# A nanobody against a HicA family toxin, one substitution at a time

The target is an addiction module toxin of the HicA family from Cysteiniphilum, and the sequence shown may be only one domain of it. Such toxins belong to bacterial toxin–antitoxin systems, in which a partner antitoxin holds them in check. The binder is a nanobody, a single antibody domain whose three CDR loops usually do most of the touching. In this document, structures and binding effects alike are computed, not measured.

Target sequence: MITMPVSAKFVLNELLKNGWQLARVTGSHHILKKNDITIALPVHGSKDLKLGLLKDIEKKSKIKFKK

Starting binder: QVQLVESGGGLVQAGGSLRLSCAASGITDSLYYMGWYRQAPGKERELVAGILFKLGLTYYADSVKGRFTISRDNAKNTVYLQMNSLKPEDTAVYYCAALGLDSSEGLYWGQGTQVTVSS

Structure prediction before any mutation:
């Protein structure tokens, strides 16, 4: 599987489009909730997510993020 | 104390347009997010459109994309929802919601404004 870099802004937008609700923002940390599942997503401008965090979010959300 | 006041709802024929406004007042901190949600009878409240002020992101539900536009007044805590090509399926109570920067209080909600689209 070839994984391209994915920005935190892109992931945030995709989560919102897939029914995740923005519940709180503390500093750069965006807390999103859906069906009793919580995702914490750090968003710093246009920076890409680290691969480990991206894969964790893909597992929790069941979304594969591709630009 | 934060208050959200929606306006602009009403009765309109299918194919028509409405413009909703939401003004936030009583805020001592900057708002980070404002959005529009809607709830039809017997259905769950759904996100319609949102704007994250600091990030410059806008979001639209697929059901309204291309027909609705969210915008804001640059200097104020006010957002608008321009609703074009309205369908009977858009009939709902529309709620404004806001989230303050670094707030632990979660979303603030308005009282809602009714939009009714007749065929």
């Amino acid at each position: 599987m070839i994984t391209m870099p994915v920005s935190a802004k892109f992931v945030l937008n995709e989560l919102l489009k897939n029914g995740w609700q923005l519940a709180r923002v503390t500093g750069s940390h965006h807390i999103l909730k859906k069906n009793d599942i919580t995702i914490a997503l750090p968003v710093h401008g246009s920076k890409d997510l680290k691969l480990g965090l991206l894969k964790d979010i893909e597992k929790k959300s069941k979304i594969k993020f591709k630009k | 104390q934060v208050q959200l006041v929606e306006s602009g709802g009403g009765l309109v024929q299918a194919g028509g347009s409405l413009r909703l406004s939401c003004a936030a007042s009583g805020i001592t901190d900057s708002l980070y997010y404002m959005g529009w949600y809607r709830q039809a009878p017997g259905k769950e409240r759904e996100l319609v459109a949102g704007i994250l002020f600091k990030l410059g992101l806008t979001y639209y539900a697929d059901s309204v994309k291309g027909r609705f536009t969210i915008s804001r007044d640059n200097a104020k805590n006010t957002v608008y929802l321009q609703m074009n090509s309205l369908k009977p399926e858009d009939t709902a109570v529309y709620y404004c919601a806001a989230l303050g920067l670094d707030s632990s209080e979660g979303l603030y909600w308005g009282q809602g404004t009714q939009v009714t689209v007749s065929s």

Residues are numbered sequentially along each chain. The site combines a target helix carrying K9, L12, N13, L16 and K17 with a neighbouring strand running from Q21 to V25. It is a greasy surface edged with positive charge. The starting binder has no reliable predicted placement on it. Each trial alters the best design so far, called the parent.

## Trial 1: G100V

Position 100 lies in CDR3 of the binder. With no trustworthy pose for the parent, nothing can be said about what G100 touches. The substitution swaps a bare, flexible glycine for a branched, greasy valine.

Our model suggests that G100V enhances recognition of the target, and it enters the parent. V100 has no lasting contact with the target, so contacts don't explain the gain. Valine may help indirectly by making the loop less flexible.

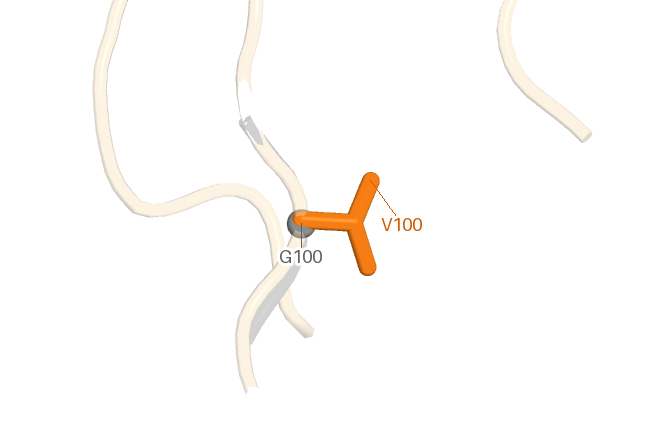
Close-up of G100V, with the old side chain in gray and the new one in orange; no target residue is close enough to be drawn. These views use one predicted model apiece and draw its polar contacts as dashes; a bond that most other predictions lack is treated as absent in the text.

## Trial 2: Y32Q

Y32 sits in CDR1, where its ring lies against target V25 and H30 and it hydrogen-bonds to H30. Glutamine is polar like tyrosine's hydroxyl, but it has no ring.

The Y32Q variant's predicted grip on the target is looser than before, so the parent keeps Y32. The model no longer places the complex reliably, and no new contacts can be read. Losing the aromatic surface is a likely reason.

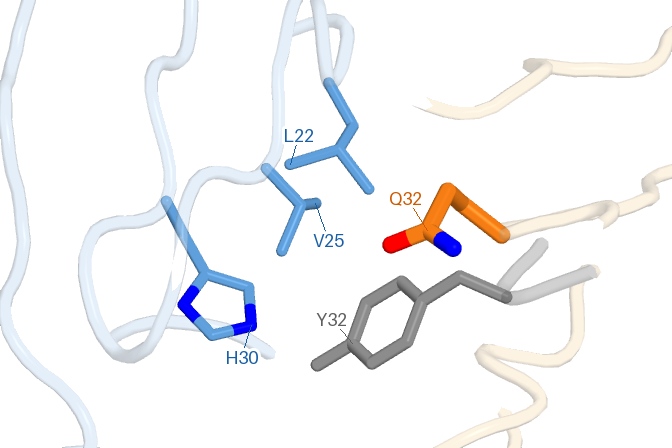
Close-up of Y32Q beside target residues L22, V25 and H30.

## Trial 3: L107Y

L107, in CDR3, only grazes target L22. Tyrosine offers a larger, aromatic side chain with a hydroxyl at its end.

Predicted consequence of L107Y: strengthened binding. The parent now carries G100V+L107Y. Y107 lies firmly against L22 and its side chain hydrogen-bonds to that residue's backbone, although Y33 and L99 give up some contacts elsewhere. The added ring and hydroxyl probably outweigh those losses.

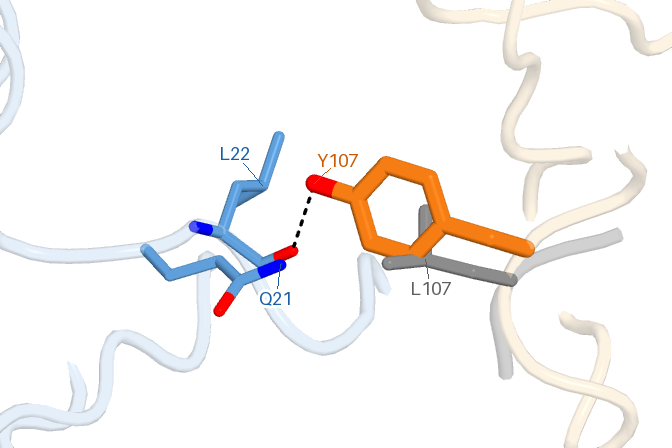
Close-up of L107Y beside target residues Q21 and L22.

## Trial 4: L101R

L101, another CDR3 residue, rests on target V25. Arginine replaces a greasy side chain with a long, positively charged one.

Our model suggests that L101R does not noticeably affect recognition of the target, and the parent is unchanged. R101 still covers V25, and Y32 gains a contact with L22. The carbon-rich stretch of arginine can probably stand in for leucine here.

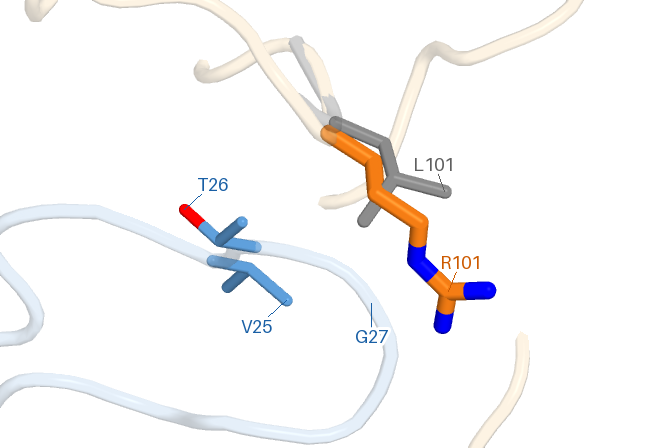
Close-up of L101R beside target residues V25, T26 and G27.

## Trial 5: S104D

S104 is in CDR3 and has no lasting contact with the target. Aspartate brings a negative charge to a loop near target R24.

The S104D variant's predicted grip on the target is about as tight as before, and the parent stays. D104 does form a salt bridge with R24, yet no gain follows. One plausible reason is that both charges must give up water to pair, which can cancel the benefit.

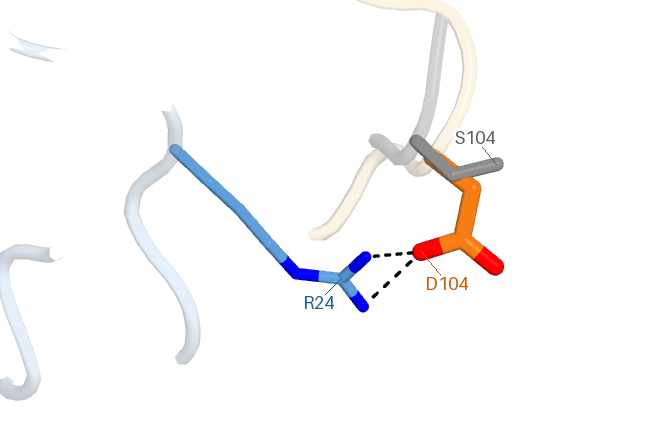
Close-up of S104D beside target residue R24.

## Trial 6: Y59F

Y59, in CDR2, lies against target L16 on the helix. Phenylalanine keeps the ring and removes only the hydroxyl.

Predicted consequence of Y59F: essentially preserved binding, with no change of parent. F59 covers L16 just as Y59 did, and L52 picks up a contact with L12. The hydroxyl made no listed hydrogen bond to the target, so its loss probably costs little.

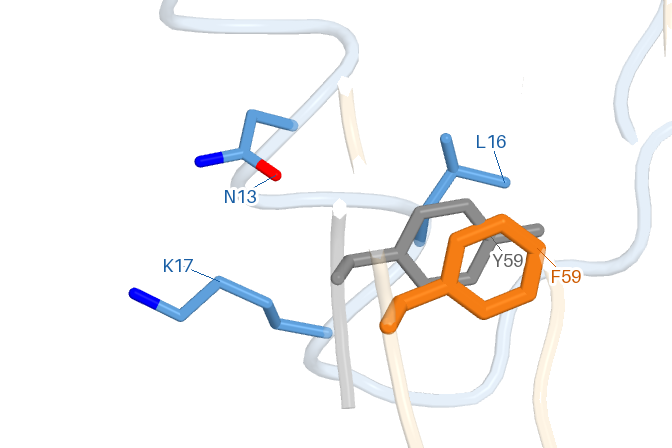
Close-up of Y59F beside target residues N13, L16 and K17.

## Trial 7: D102Y

D102 in CDR3 joins the target in two ways: its backbone hydrogen-bonds to the backbone of V25, and its side chain hydrogen-bonds to the backbone of G27. Tyrosine is much bulkier and carries no negative charge.

Our model suggests that D102Y severely hinders recognition of the target, so D102 remains in the parent. No dependable pose survives to show new contacts. The added bulk, the lost acidic group, or both may be responsible.

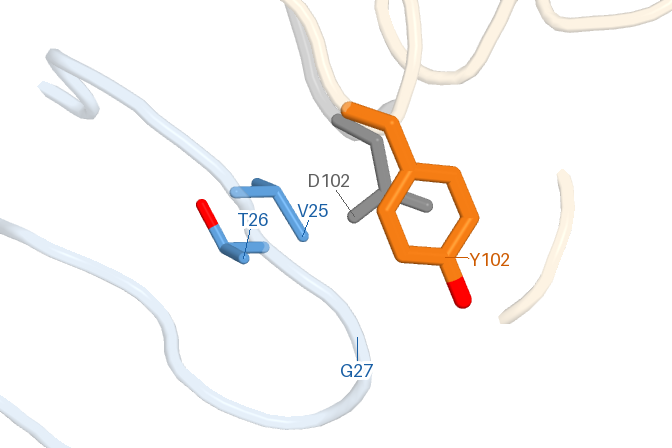
Close-up of D102Y beside target residues V25, T26 and G27.

## Trial 8: L52G

L52, in CDR2, presses on target L22. Glycine removes the side chain entirely.

The L52G variant's predicted grip on the target is far looser than before, and the parent keeps L52. The model finds no dependable placement. The likely cause is the loss of greasy surface, perhaps compounded by glycine's extra flexibility.

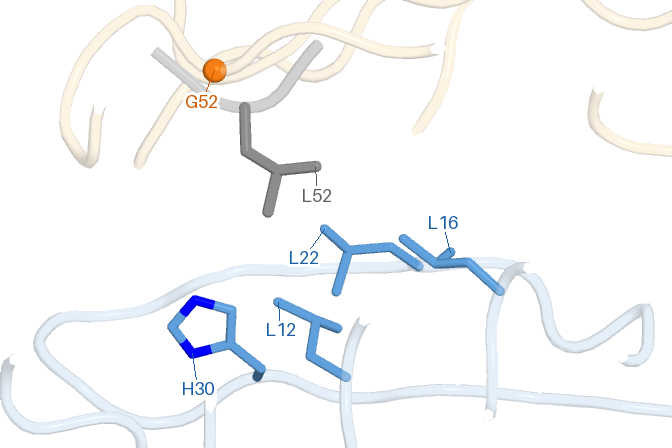
Close-up of L52G beside target residues L12, L16, L22 and H30.

## Trial 9: Y59V

This returns to Y59 and its contact with target L16. Valine is greasy like phenylalanine, but smaller, branched and without a ring.

Predicted consequence of Y59V: greatly strengthened binding. The parent now carries G100V+L107Y+Y59V. V59 touches N13, L16 and K17, while Y33 meets L22, L47 meets L16 and L55 meets K9. L57 loses K9 and N13, and D102 loses its bond to G27. Since Y59F changes little, the smaller size, rather than the missing hydroxyl, is the likelier reason, perhaps by allowing a closer fit.

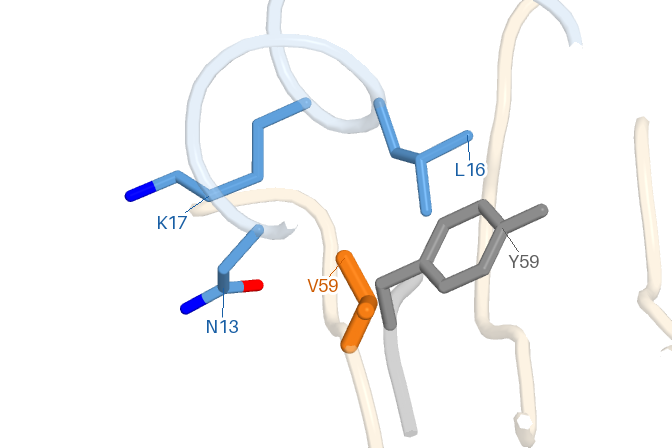
Close-up of Y59V beside target residues N13, L16 and K17.

## Trial 10: L57V

L57, in CDR2, sits against target L12 in the new parent. Valine is also greasy, but shorter.

Our model suggests that L57V severely hinders recognition of the target, and the parent stays. V57 touches K9 and N13 but no longer L12. The shorter side chain probably cannot keep that greasy contact.

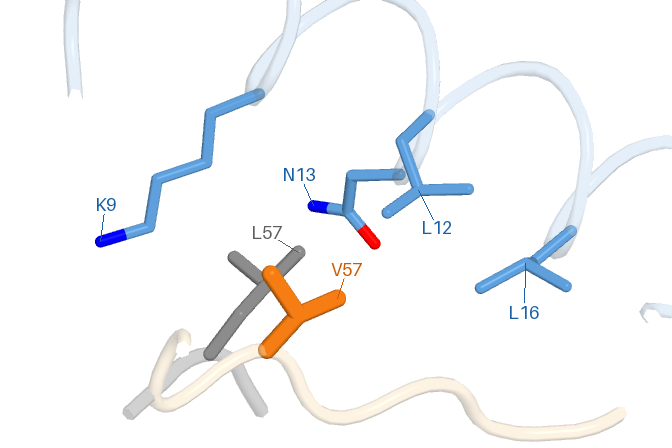
Close-up of L57V beside target residues K9, L12, N13 and L16.

## Trial 11: Y107F

Y107, brought in earlier, lies on target Q21 and L22 and hydrogen-bonds through its side chain to the backbone of L22. Phenylalanine keeps the ring without the hydroxyl.

The Y107F variant's predicted grip on the target is looser than before, so Y107 is kept. F107 still covers Q21 and L22 but lacks the hydrogen bond. Small contact gains by L57, L99 and D102 don't make up for it, which suggests that the hydroxyl matters.

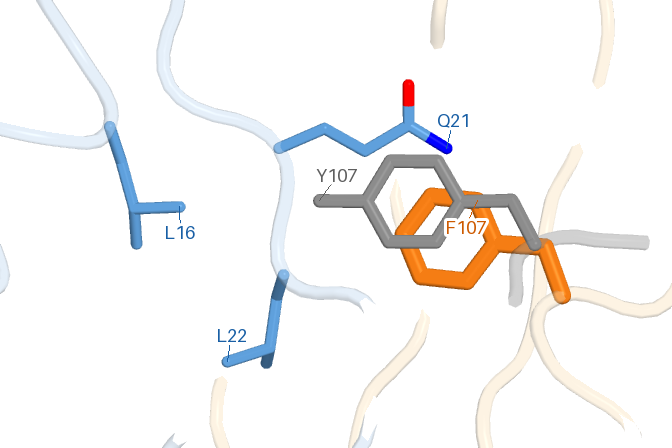
Close-up of Y107F beside target residues L16, Q21 and L22.

## Trial 12: Y32S

Y32 again contacts target V25 and H30, with a hydrogen bond to H30. Serine keeps a hydroxyl but is tiny.

Predicted consequence of Y32S: severely weakened binding, and the parent is unchanged. S32 still reaches V25 but loses H30 altogether, and contacts made by V59, L99 and Y107 also thin out. A small polar residue probably cannot replace the broad ring.

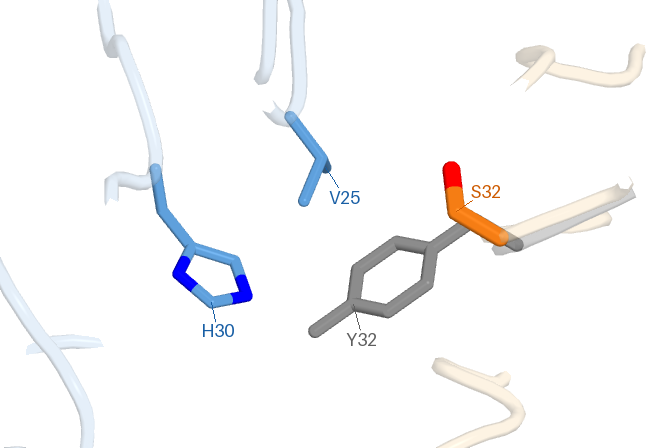
Close-up of Y32S beside target residues V25 and H30.

## Trial 13: Y33D

Y33, in CDR1, lies against target L22. Aspartate is smaller and negatively charged.

Our model suggests that Y33D severely hinders recognition of the target, and Y33 stays. D33 only brushes L22, and Y107 loses its hydrogen bond there. A charged group is probably a poor partner for greasy leucine.

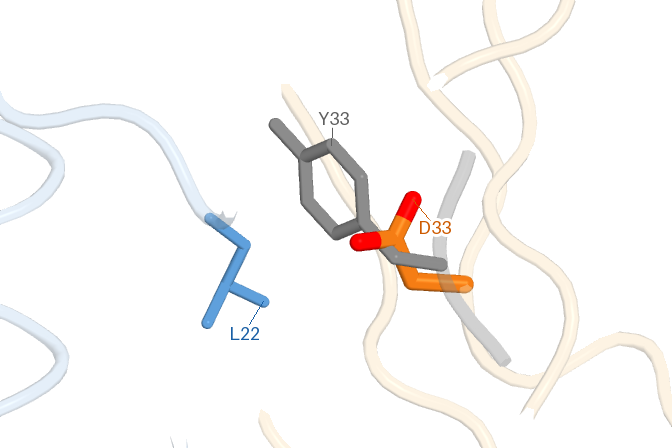
Close-up of Y33D beside target residue L22.

## Trial 14: T58E

T58 lies in CDR2 at the rim, just within reach of target N13. Glutamate is longer and negatively charged.

The T58E variant's predicted grip on the target is about as tight as before, and the parent stays. E58 has the same marginal contact with N13. The side chain probably sits too far out to matter much.

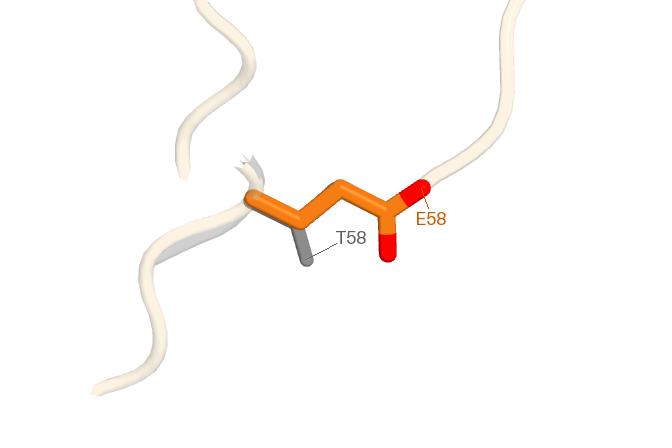
Close-up of T58E, with no target residue close enough to be drawn.

## Trial 15: L57W

L57 is tried again, starting from its contact with target L12. Tryptophan is far larger, aromatic and still greasy.

Predicted consequence of L57W: broadly preserved binding, with no change of parent. W57 spreads over K9, L12, V43 and G45, but L55 gives up its contacts with K9 and V43, including a backbone hydrogen bond to K9. Those gains and losses may roughly cancel.

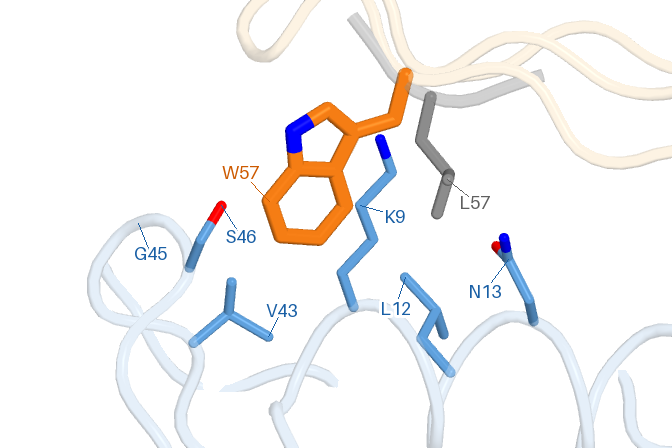
Close-up of L57W beside target residues K9, L12, N13, V43, G45 and S46.

## Trial 16: S104A

S104 now lies at the fringe of target A23 and R24. Alanine simply removes its hydroxyl.

Our model suggests that S104A does not noticeably affect recognition of the target, and the parent stays. A104 has the same faint contacts, so the hydroxyl probably contributes little.

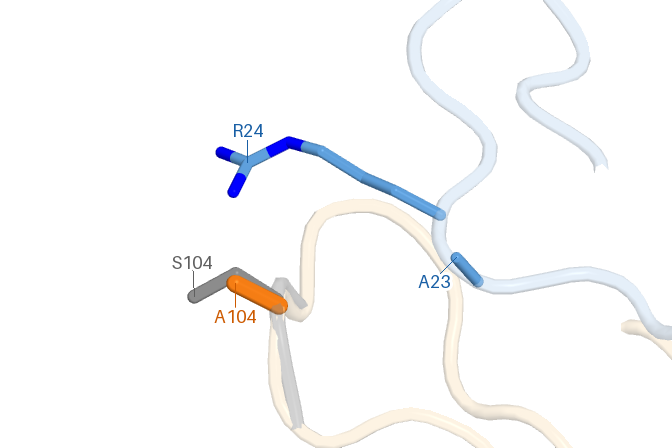
Close-up of S104A beside target residues A23 and R24.

## Trial 17: L99I

L99, in CDR3, lies on target L22 and V25. Isoleucine has the same size and greasiness but branches closer to the backbone.

The L99I variant's predicted grip on the target is far looser than before, so L99 stays. I99 keeps L22 but loses V25, and L47, L55 and V59 each lose a helix contact. The different shape seems to fit poorly here.

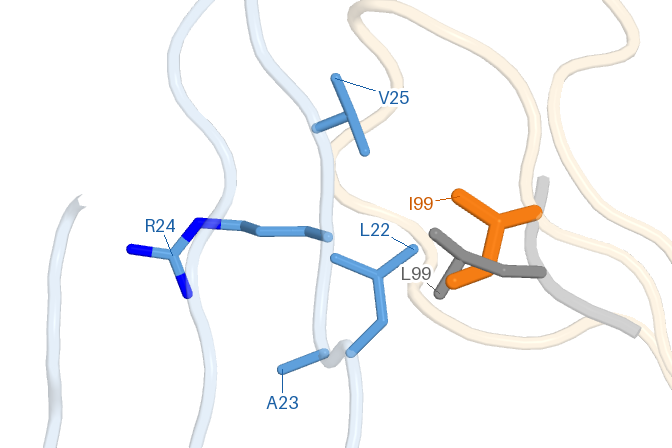
Close-up of L99I beside target residues L22, A23, R24 and V25.

## Trial 18: Y33R

Y33 is tested once more at target L22, this time against arginine, which is long and positively charged.

Predicted consequence of Y33R: severely weakened binding, and the parent is unchanged. R33 barely reaches L22, and the salt bridge between binder D62 and target K17 disappears. As with aspartate, a charge probably suits this greasy spot badly.

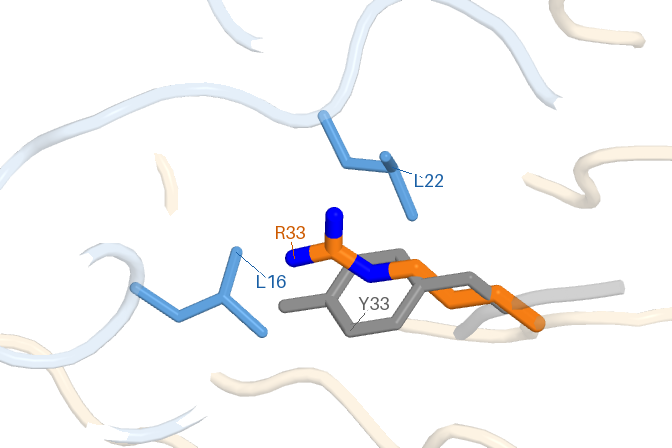
Close-up of Y33R beside target residues L16 and L22.

## The resulting design

The best design overall is the parent from trial 9, carrying G100V+L107Y+Y59V. It is predicted to bind far better than the starting binder, with a confidently modelled interface.

Final binder: QVQLVESGGGLVQAGGSLRLSCAASGITDSLYYMGWYRQAPGKERELVAGILFKLGLTVYADSVKGRFTISRDNAKNTVYLQMNSLKPEDTAVYYCAALVLDSSEGYYWGQGTQVTVSS

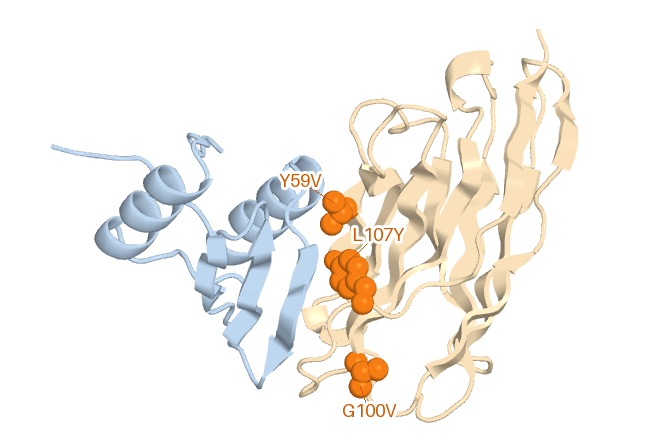
The whole final complex, with the target in pale blue, the binder in pale orange and the side chains that differ from the start as orange spheres.

## What this target wants from a binder

The predictions favor a greasy, well-shaped surface bridging the target's helix and strand. On the strand side, they favor tyrosine at 32, to cover V25 and H30, and at 33, to cover L22; the polar or charged replacements tried there all fare worse. Tyrosine at 107 is favored for both its ring and its hydroxyl, and leucine at 99 for its shape.

On the helix side, position 59 favors compact valine over an aromatic ring. Position 57 needs enough greasy reach for L12: leucine and tryptophan serve, valine does not. Leucine at 52 also looks important, though only glycine was tried, and in an earlier parent.

Aspartate at 102 is best left alone, although only tyrosine was tested against it. Positions 58, 101 and 104 tolerate change, and the new salt bridge at 104 is a reminder that an extra contact need not improve predicted binding. Valine at 100 helps for reasons the contacts don't reveal. What to avoid, above all, is placing charge against L22 or trimming the side chains that cover the greasy core.